Antibody Fv variants against ribonuclease P protein component 1

The target is ribonuclease P protein component 1 from an unclassified member of the Theionarchaea, a subunit of the enzyme that trims the 5′ ends of precursor tRNAs. The site is a surface made mostly of strands, with aliphatic side chains lying among polar and charged ones.

The target sequence, which may be a single domain of the protein, is: MIYRQLLIGKKMAVVHSTNPADLHISGRVVDETRNMVQVENGELKWLIKKNVIVLLDGQKIDGKELVGRPEDRIKR

The starting Fv is: VH: EVQLVQSGAEVKKPGASVKVSCKASGYTFTDQEIHWVRQAPGQGLEWIGGIDPLVKTPKYRQKFQGRVTMTADTSTSTVYMELSSLRSEDTAVYYCARLFFEMRDDGAVFLLDVWGQGTLVTVSS VL: DVQVTQSPSSLSASVGDRVTITCRSSQSITNSNGKAKLSWYLHKPGKAPQLLIYEVSNRASGVPDRFSGSGSGTDFTLTISSLQPEDFATYYCMQDLNGINTFGQGTKVEIK

Co-folded model of the target and the binder:
Amino acid sequence: MIYRQLLIGKKMAVVHSTNPADLHISGRVVDETRNMVQVENGELKWLIKKNVIVLLDGQKIDGKELVGRPEDRIKR
Amino acid sequence: EVQLVQSGAEVKKPGASVKVSCKASGYTFTDQEIHWVRQAPGQGLEWIGGIDPLVKTPKYRQKFQGRVTMTADTSTSTVYMELSSLRSEDTAVYYCARLFFEMRDDGAVFLLDVWGQGTLVTVSS
Amino acid sequence: DVQVTQSPSSLSASVGDRVTITCRSSQSITNSNGKAKLSWYLHKPGKAPQLLIYEVSNRASGVPDRFSGSGSGTDFTLTISSLQPEDFATYYCMQDLNGINTFGQGTKVEIK
Repeated sequence: MIYRQLLIGKKMAVVHSTNPADLHISGRVVDETRNMVQVENGELKWLIKKNVIVLLDGQKIDGKELVGRPEDRIKR
Repeated sequence: EVQLVQSGAEVKKPGASVKVSCKASGYTFTDQEIHWVRQAPGQGLEWIGGIDPLVKTPKYRQKFQGRVTMTADTSTSTVYMELSSLRSEDTAVYYCARLFFEMRDDGAVFLLDVWGQGTLVTVSS
Repeated sequence: DVQVTQSPSSLSASVGDRVTITCRSSQSITNSNGKAKLSWYLHKPGKAPQLLIYEVSNRASGVPDRFSGSGSGTDFTLTISSLQPEDFATYYCMQDLNGINTFGQGTKVEIK
């Protein structure tokens, strides 16, 4: 399950967001926290995981499934 | 083959509601959004809104907020658009279209690539 | 809101003519990836709209190479290099920056 993997280094594109300014941005994941993921595509952008649906290396994932610190998601 | 097949033409009186269906086939229904676009006689294309069938949360153009409801039924691979409080200016052909998205090397693309055949809604007294 | 305005509203042309349609946005429609979110559609009465060009210059699958798109900033162009009988239709540009879709008013291409 891709949501159990470390996110850093994966490609991410926002296909749905409660924040319209984030919709359809894409780039590589460069950092994450429990509730947020940082994407780079020439500039850095923080996304709130629960607010988005993304393509993560081409797989559609509800961002709520990505909530949590990497070590805790891996153990799930 | 990817297809979107819409319900048939409707004739309505002002103040009524209309519900148009859009049945998808040929792809994984929850992978892509369905959007709605209309064209009134003598007018251009007008985007109404869209829905992601995975989370079933719609987005609407502000003009239609409060009068339009979009829902998705994953068991039948069907999206519905309901427009209430109809007026004569709502007379139009209503199209559903798939918002196709995929990851590419230089970002993601988002395309209205496959369209339904259209549904004529006539609002007349 | 971003608005897009097409020019001309209509034109008359003969089979074989080169046709150019322009689209101007009221503000930049370039996203953070550096992609201008501008597409072109063809629409004939009684038929569904058809995607021709996306992200300014990319032809959609199955679209003949006589259709090309160009532009940057706020000014975009659809060119039909040699008009064919099936190309008489209304053409729309559309911007979709941040998932808000806005169509231009359309350009009707008519037989001369």

All structures and binding changes described here come from computational prediction, and none is measured. Binder residues carry H: for the heavy chain or L: for the light chain, and target residues have no prefix. Numbering is sequential along each chain and follows no antibody scheme.

In the starting model, H:Thr30, H:Asp52, H:Leu54 and H:Phe101 gather around Lys60. CDR-H3 also covers Val15, Leu55, His24 and the stretch from Lys11 to Ala13, while CDR-L1 reaches Ser26 and Asn41. This Fv is the first working design, and each step is built on and compared with the working design of the moment.

Step 1. With L:p.Gly99Ile applied, predicted binding is greatly reduced. The CDR-L3 glycine only grazes Leu23 and His24, and the variant cannot be placed reliably on the target. A branched side chain may lack room here or distort the loop, though no contacts are available to confirm either. The edit is dropped.

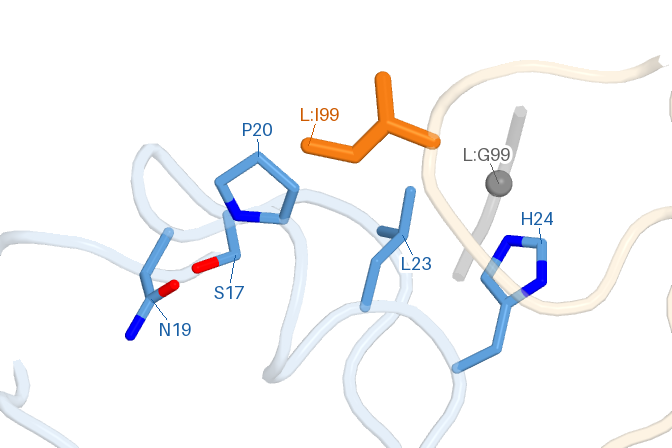
L:p.Gly99Ile is laid onto the earlier pose near Pro20, Leu23 and His24, with the old residue in gray, the new side chain in orange and target residues in blue. Only one of the repeated predictions is pictured each time, with dashes for its possible hydrogen bonds; the text goes by what most predictions agree on, which may be fewer bonds.

Step 2. The binder with H:p.Phe101Trp and H:p.Asp105Lys is predicted to underperform the working design by a wide margin. Beforehand, in CDR-H3, the phenylalanine rests against Val15, Leu55 and Lys60, and the aspartate forms a salt bridge with Lys11. Afterward there is no trustworthy model of the complex. Crowding by the larger ring and repulsion from Lys11 are both plausible, but cannot be separated. Neither edit is kept.

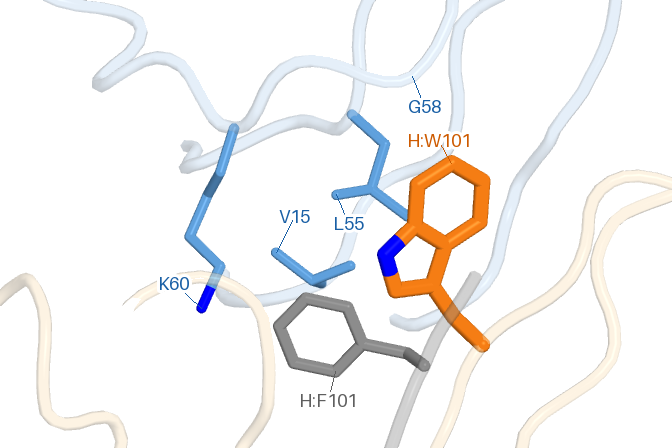
H:p.Phe101Trp is shown with Val15, Leu55, Gly58 and Lys60.

Step 3. If H:p.Val55Tyr is tested, it is expected to come out ahead of the working design. Valine at this CDR-H2 position reaches only Ile53. Tyrosine keeps that contact, extends over Lys60, Ile61 and Asp62, and hydrogen-bonds to the Asp62 backbone, while H:Asp52 now also leans on Lys60. A long ring with a polar tip seems to suit this strand by covering it and engaging its main chain. The edit joins the working design.

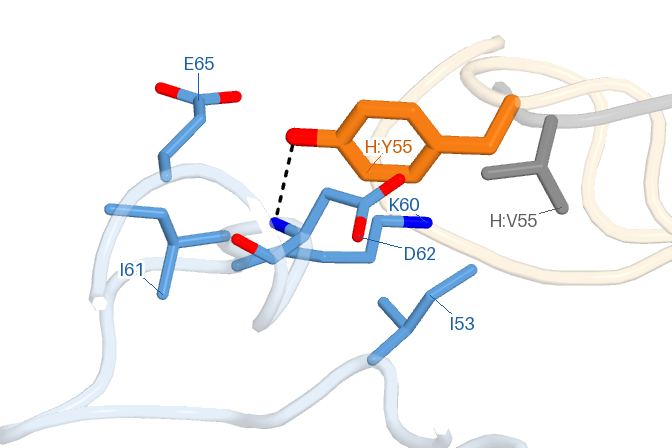
H:p.Val55Tyr is shown with Ile53, Lys60, Ile61 and Asp62.

Step 4. Under H:p.Phe101Tyr, predicted affinity goes up. The ring still lies against Val15, Leu55 and Lys60, and the residue gains a hydrogen bond to Lys60. The likely benefit is that the hydroxyl adds a polar contact without costing any hydrophobic packing. The edit is carried forward.

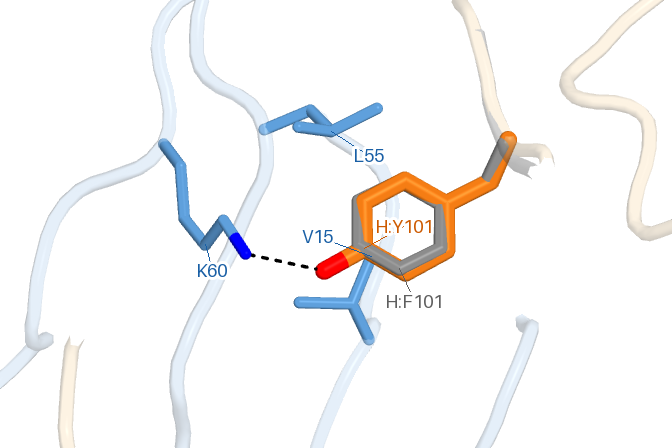
H:p.Phe101Tyr appears beside Val15, Leu55 and Lys60.

Step 5. With H:p.Gly107Asn and L:p.Lys37Tyr applied, modelled binding is enhanced. In CDR-H3, a glycine that merely brushes Ser26 becomes an asparagine hydrogen-bonded to Ser26 and Asn41. In CDR-L1, a lysine with no lasting target contact becomes a tyrosine resting on His24.

The surroundings shift too. Backbone hydrogen bonds appear between H:Asp31 and Lys60, H:Asp105 and Lys11, and H:Asp106 and Ser26. The salt bridge from H:Asp105 to Lys11 disappears, as do the hydrogen bonds from H:Ala108 to Ser26 and L:Ser32 to Asn41. Either edit or both could account for the gain, and both enter the working design.

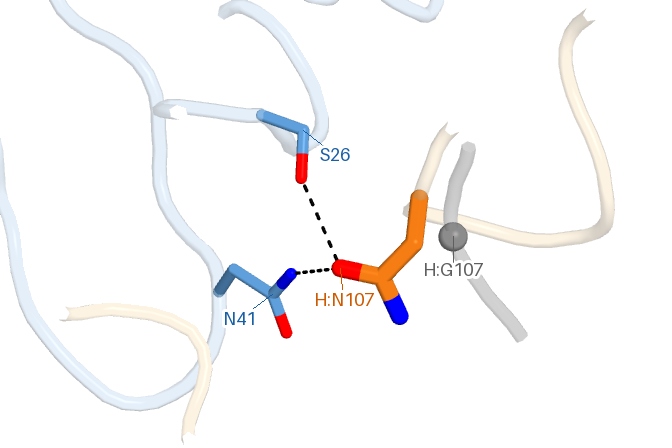
H:p.Gly107Asn is shown with Ser26 and Asn41.

Step 6. The binder with H:p.Asp52Glu roughly matches the working design in predicted binding. Either acid at this CDR-H2 position lies against Lys60 and forms a salt bridge with it, which suggests that the flexible lysine accommodates an extra methylene. The aspartate stays.

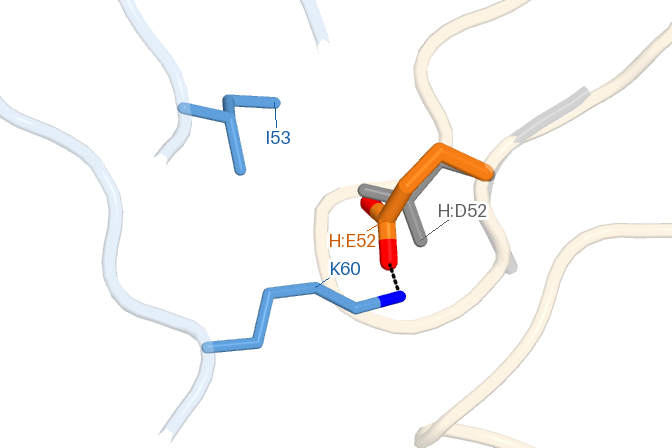
H:p.Asp52Glu appears beside Ile53 and Lys60.

Step 7. If L:p.Tyr37Leu is tested, it is expected to fall behind the working design. Leucine still meets His24, but L:Asn31 no longer does, and H:Asp52 stops packing against Lys60. Ser26 loses its hydrogen bond with H:Asn107 and gains one with L:Asn33. A flat aromatic ring may fit the histidine and support the neighbouring loops better than a branched aliphatic group. The tyrosine is retained.

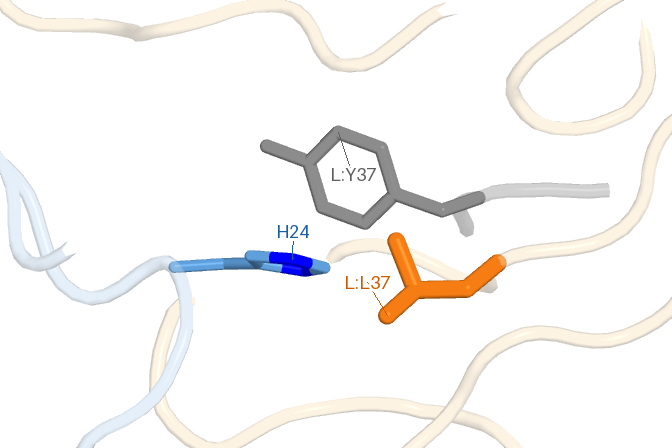
L:p.Tyr37Leu is shown with His24.

Step 8. Under H:p.Tyr101Val, computed affinity goes down. Valine scarcely reaches Val15 and Leu55, and gives up both the packing and the hydrogen bond with Lys60. Hydrophobic character apparently falls short without the reach of a ring. The edit is set aside.

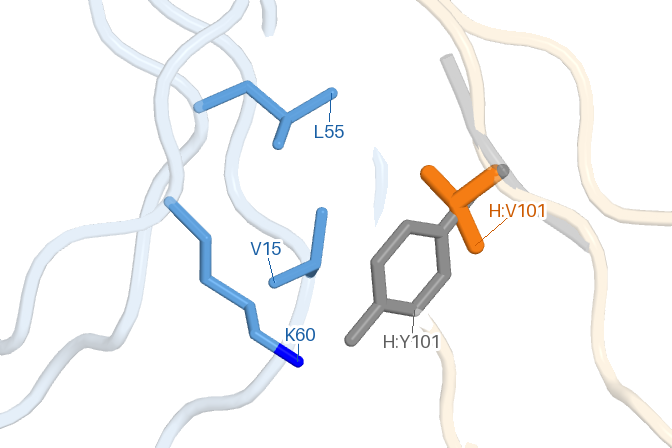
H:p.Tyr101Val is drawn with Val15, Leu55 and Lys60.

Step 9. With L:p.Asp96Asn applied, binding is predicted to be reduced. In the working design this CDR-L3 aspartate hydrogen-bonds to His24, whereas asparagine makes only glancing contact. L:Asn31 also leaves His24 and H:Asp52 loses its packing against Lys60, although L:Asn33 gains a bond to Ser26. Since the two side chains are similar in size, the carboxylate is probably the better partner for the histidine. The aspartate remains.

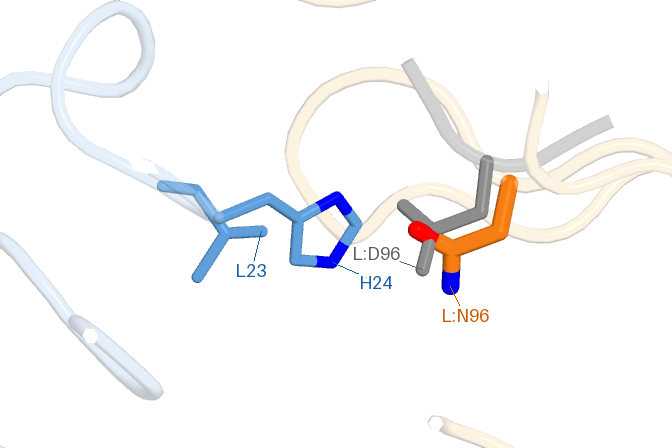
L:p.Asp96Asn is shown with Leu23 and His24.

Step 10. The binder with H:p.Asp31Trp is predicted to underperform the working design. The backbone hydrogen bond between this CDR-H1 position and Lys60 gives way to a faint contact, and the packing of H:Asp52 against that lysine is lost. The bulky indole may displace the loop without finding a surface of its own, and it also removes a negative charge near Lys60. The edit is dropped.

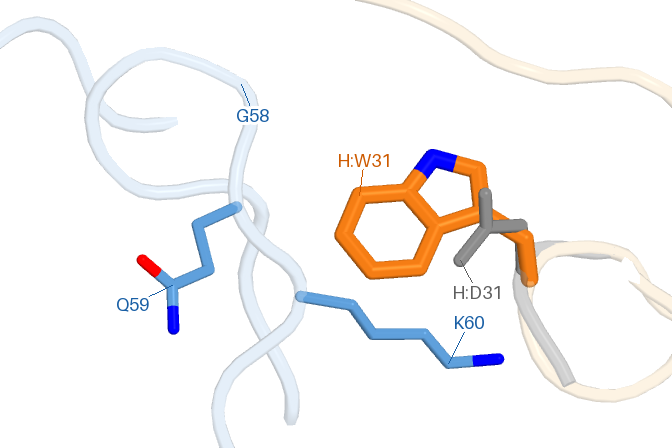
H:p.Asp31Trp appears beside Gly58, Gln59 and Lys60.

Step 11. If H:p.Asp52Leu is tested, it is expected to come out far behind the working design. Leucine lies against His16, abandoning Lys60 and the salt bridge. H:Leu54 also loses Lys60, and H:Tyr55 loses Ile61 and exchanges its bond to the Asp62 backbone for another hydrogen bond to that residue. Given that glutamate is tolerated, negative charge appears to be what this position needs. The working design is unchanged.

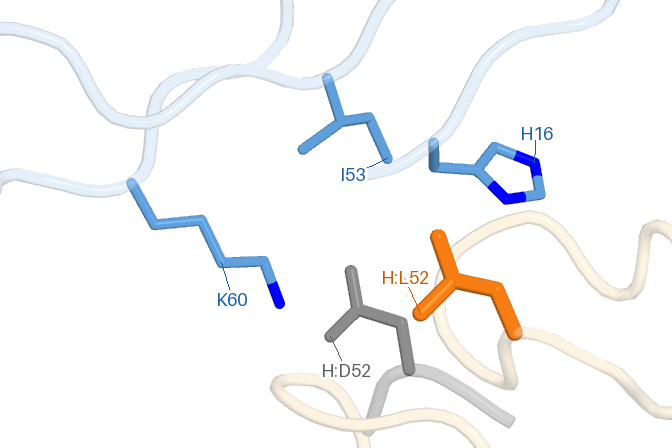
H:p.Asp52Leu is drawn with His16, Ile53 and Lys60.

Step 12. Under H:p.Tyr101Thr, predicted affinity drops sharply. Threonine keeps only Leu55, losing Val15 and both interactions with Lys60, and H:Asp52 no longer packs against the lysine. As with valine, a short side chain seems unable to span the patch. Threonine's polarity may add to the cost, though the contacts do not explain why the loss is larger. The tyrosine stays.

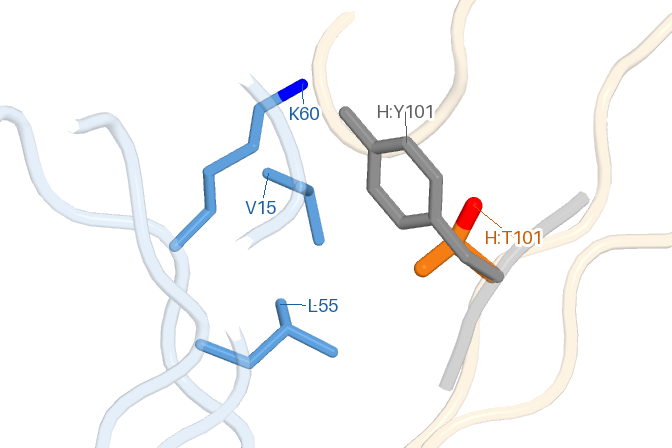
H:p.Tyr101Thr is shown with Val15, Leu55 and Lys60.

Step 13. With H:p.Phe110Ile applied, modelled binding is much reduced. The CDR-H3 phenylalanine bridges Val15 and His24, while isoleucine holds only His24. H:Tyr101 leaves Lys60 to lie against His24, hydrogen-bonding to it and to the Val14 backbone. The phenyl ring may therefore both cover Val15 and keep the tyrosine directed at Lys60. The edit is not kept.

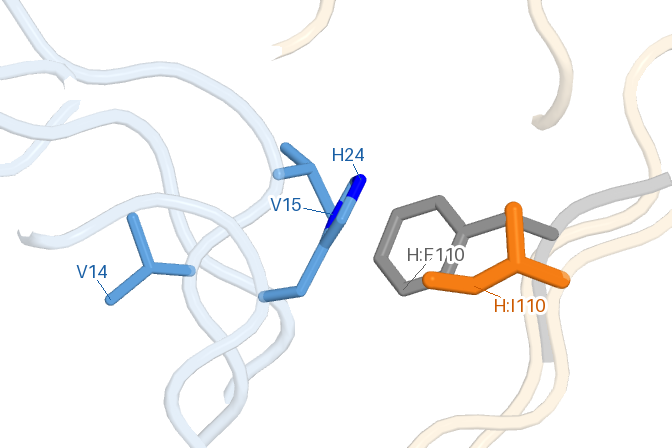
H:p.Phe110Ile appears beside Val14, Val15 and His24.

Step 14. The binder with H:p.Tyr55Trp and L:p.Asn31Thr trails the working design in predicted binding. Tryptophan still touches Ile53 and Asp62, but loses Ile61 and the bond to the Asp62 backbone, and H:Asp52 loses its packing against Lys60. In CDR-L1, threonine meets His24 as asparagine does. The contacts point toward the heavy-chain edit, but neither is tried alone, so the cause remains open. Both are dropped.

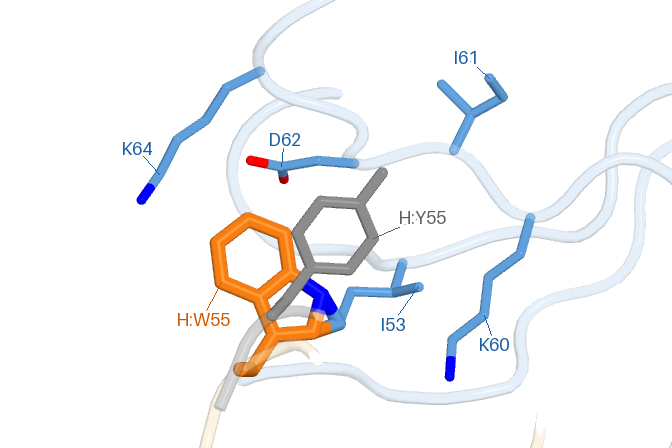
H:p.Tyr55Trp is shown with Ile53, Lys60, Ile61 and Asp62.

Step 15. If H:p.Gln32Glu is tested, it is expected to land far behind the working design. Both side chains at this CDR-H1 position only skim Lys60. Elsewhere, H:Asp52 stops packing against Lys60 and H:Asp106 loses a backbone hydrogen bond with Asn41. These changes do not readily explain so large an effect, but they caution against assuming that any acid near the lysine helps. The glutamine is retained.

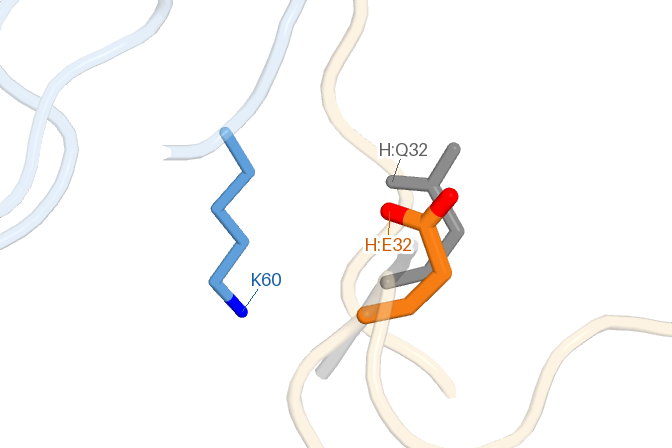
H:p.Gln32Glu is drawn with Lys60.

The best design overall is the one reached in step 5, carrying H:p.Val55Tyr, H:p.Phe101Tyr, H:p.Gly107Asn and L:p.Lys37Tyr. It is predicted to bind far better than the start, and its interface is modelled with confidence.

Its sequence is: VH: EVQLVQSGAEVKKPGASVKVSCKASGYTFTDQEIHWVRQAPGQGLEWIGGIDPLYKTPKYRQKFQGRVTMTADTSTSTVYMELSSLRSEDTAVYYCARLFYEMRDDNAVFLLDVWGQGTLVTVSS VL: DVQVTQSPSSLSASVGDRVTITCRSSQSITNSNGKAYLSWYLHKPGKAPQLLIYEVSNRASGVPDRFSGSGSGTDFTLTISSLQPEDFATYYCMQDLNGINTFGQGTKVEIK

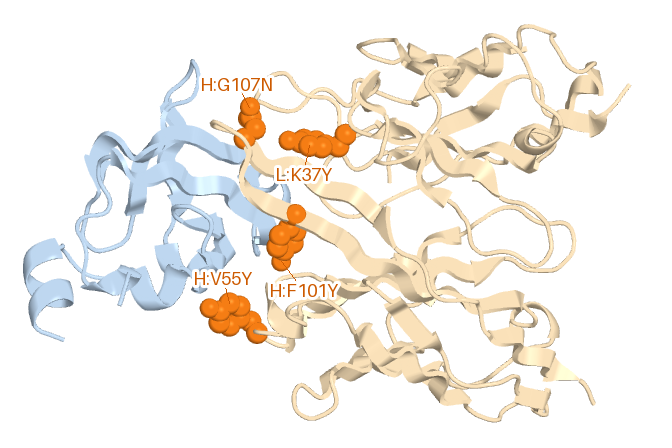
The whole final complex is shown with the target in pale blue, the binder in pale orange and the side chains that differ from the start as orange spheres.

The predictions favor a binder that encloses Lys60 and covers the hydrophobic patch beside it. That means an acid at H:52, either aspartate or glutamate, supported by H:Leu54 and by backbone hydrogen bonds from H:Thr30 and H:Asp31. Tyrosine is preferred at H:101, where it spans Val15 and Leu55 and bonds to Lys60, and at H:55, where it reaches from Ile53 to the Asp62 backbone. Around His24, the models favor phenylalanine at H:110, tyrosine at L:37 and aspartate at L:96. Asparagine at H:107 offers a polar partner for Ser26 and Asn41, though its separate contribution is unknown.

The predictions disfavor replacing the aromatic residues at H:101, H:110 or L:37 with smaller branched ones, removing the acids at H:52 or L:96, adding bulk at H:31 or L:99, and placing glutamate at H:32. Tryptophan at H:55 or H:101, lysine at H:105 and threonine at L:31 appear only in paired edits that fare worse, so they warrant caution without being individually ruled out.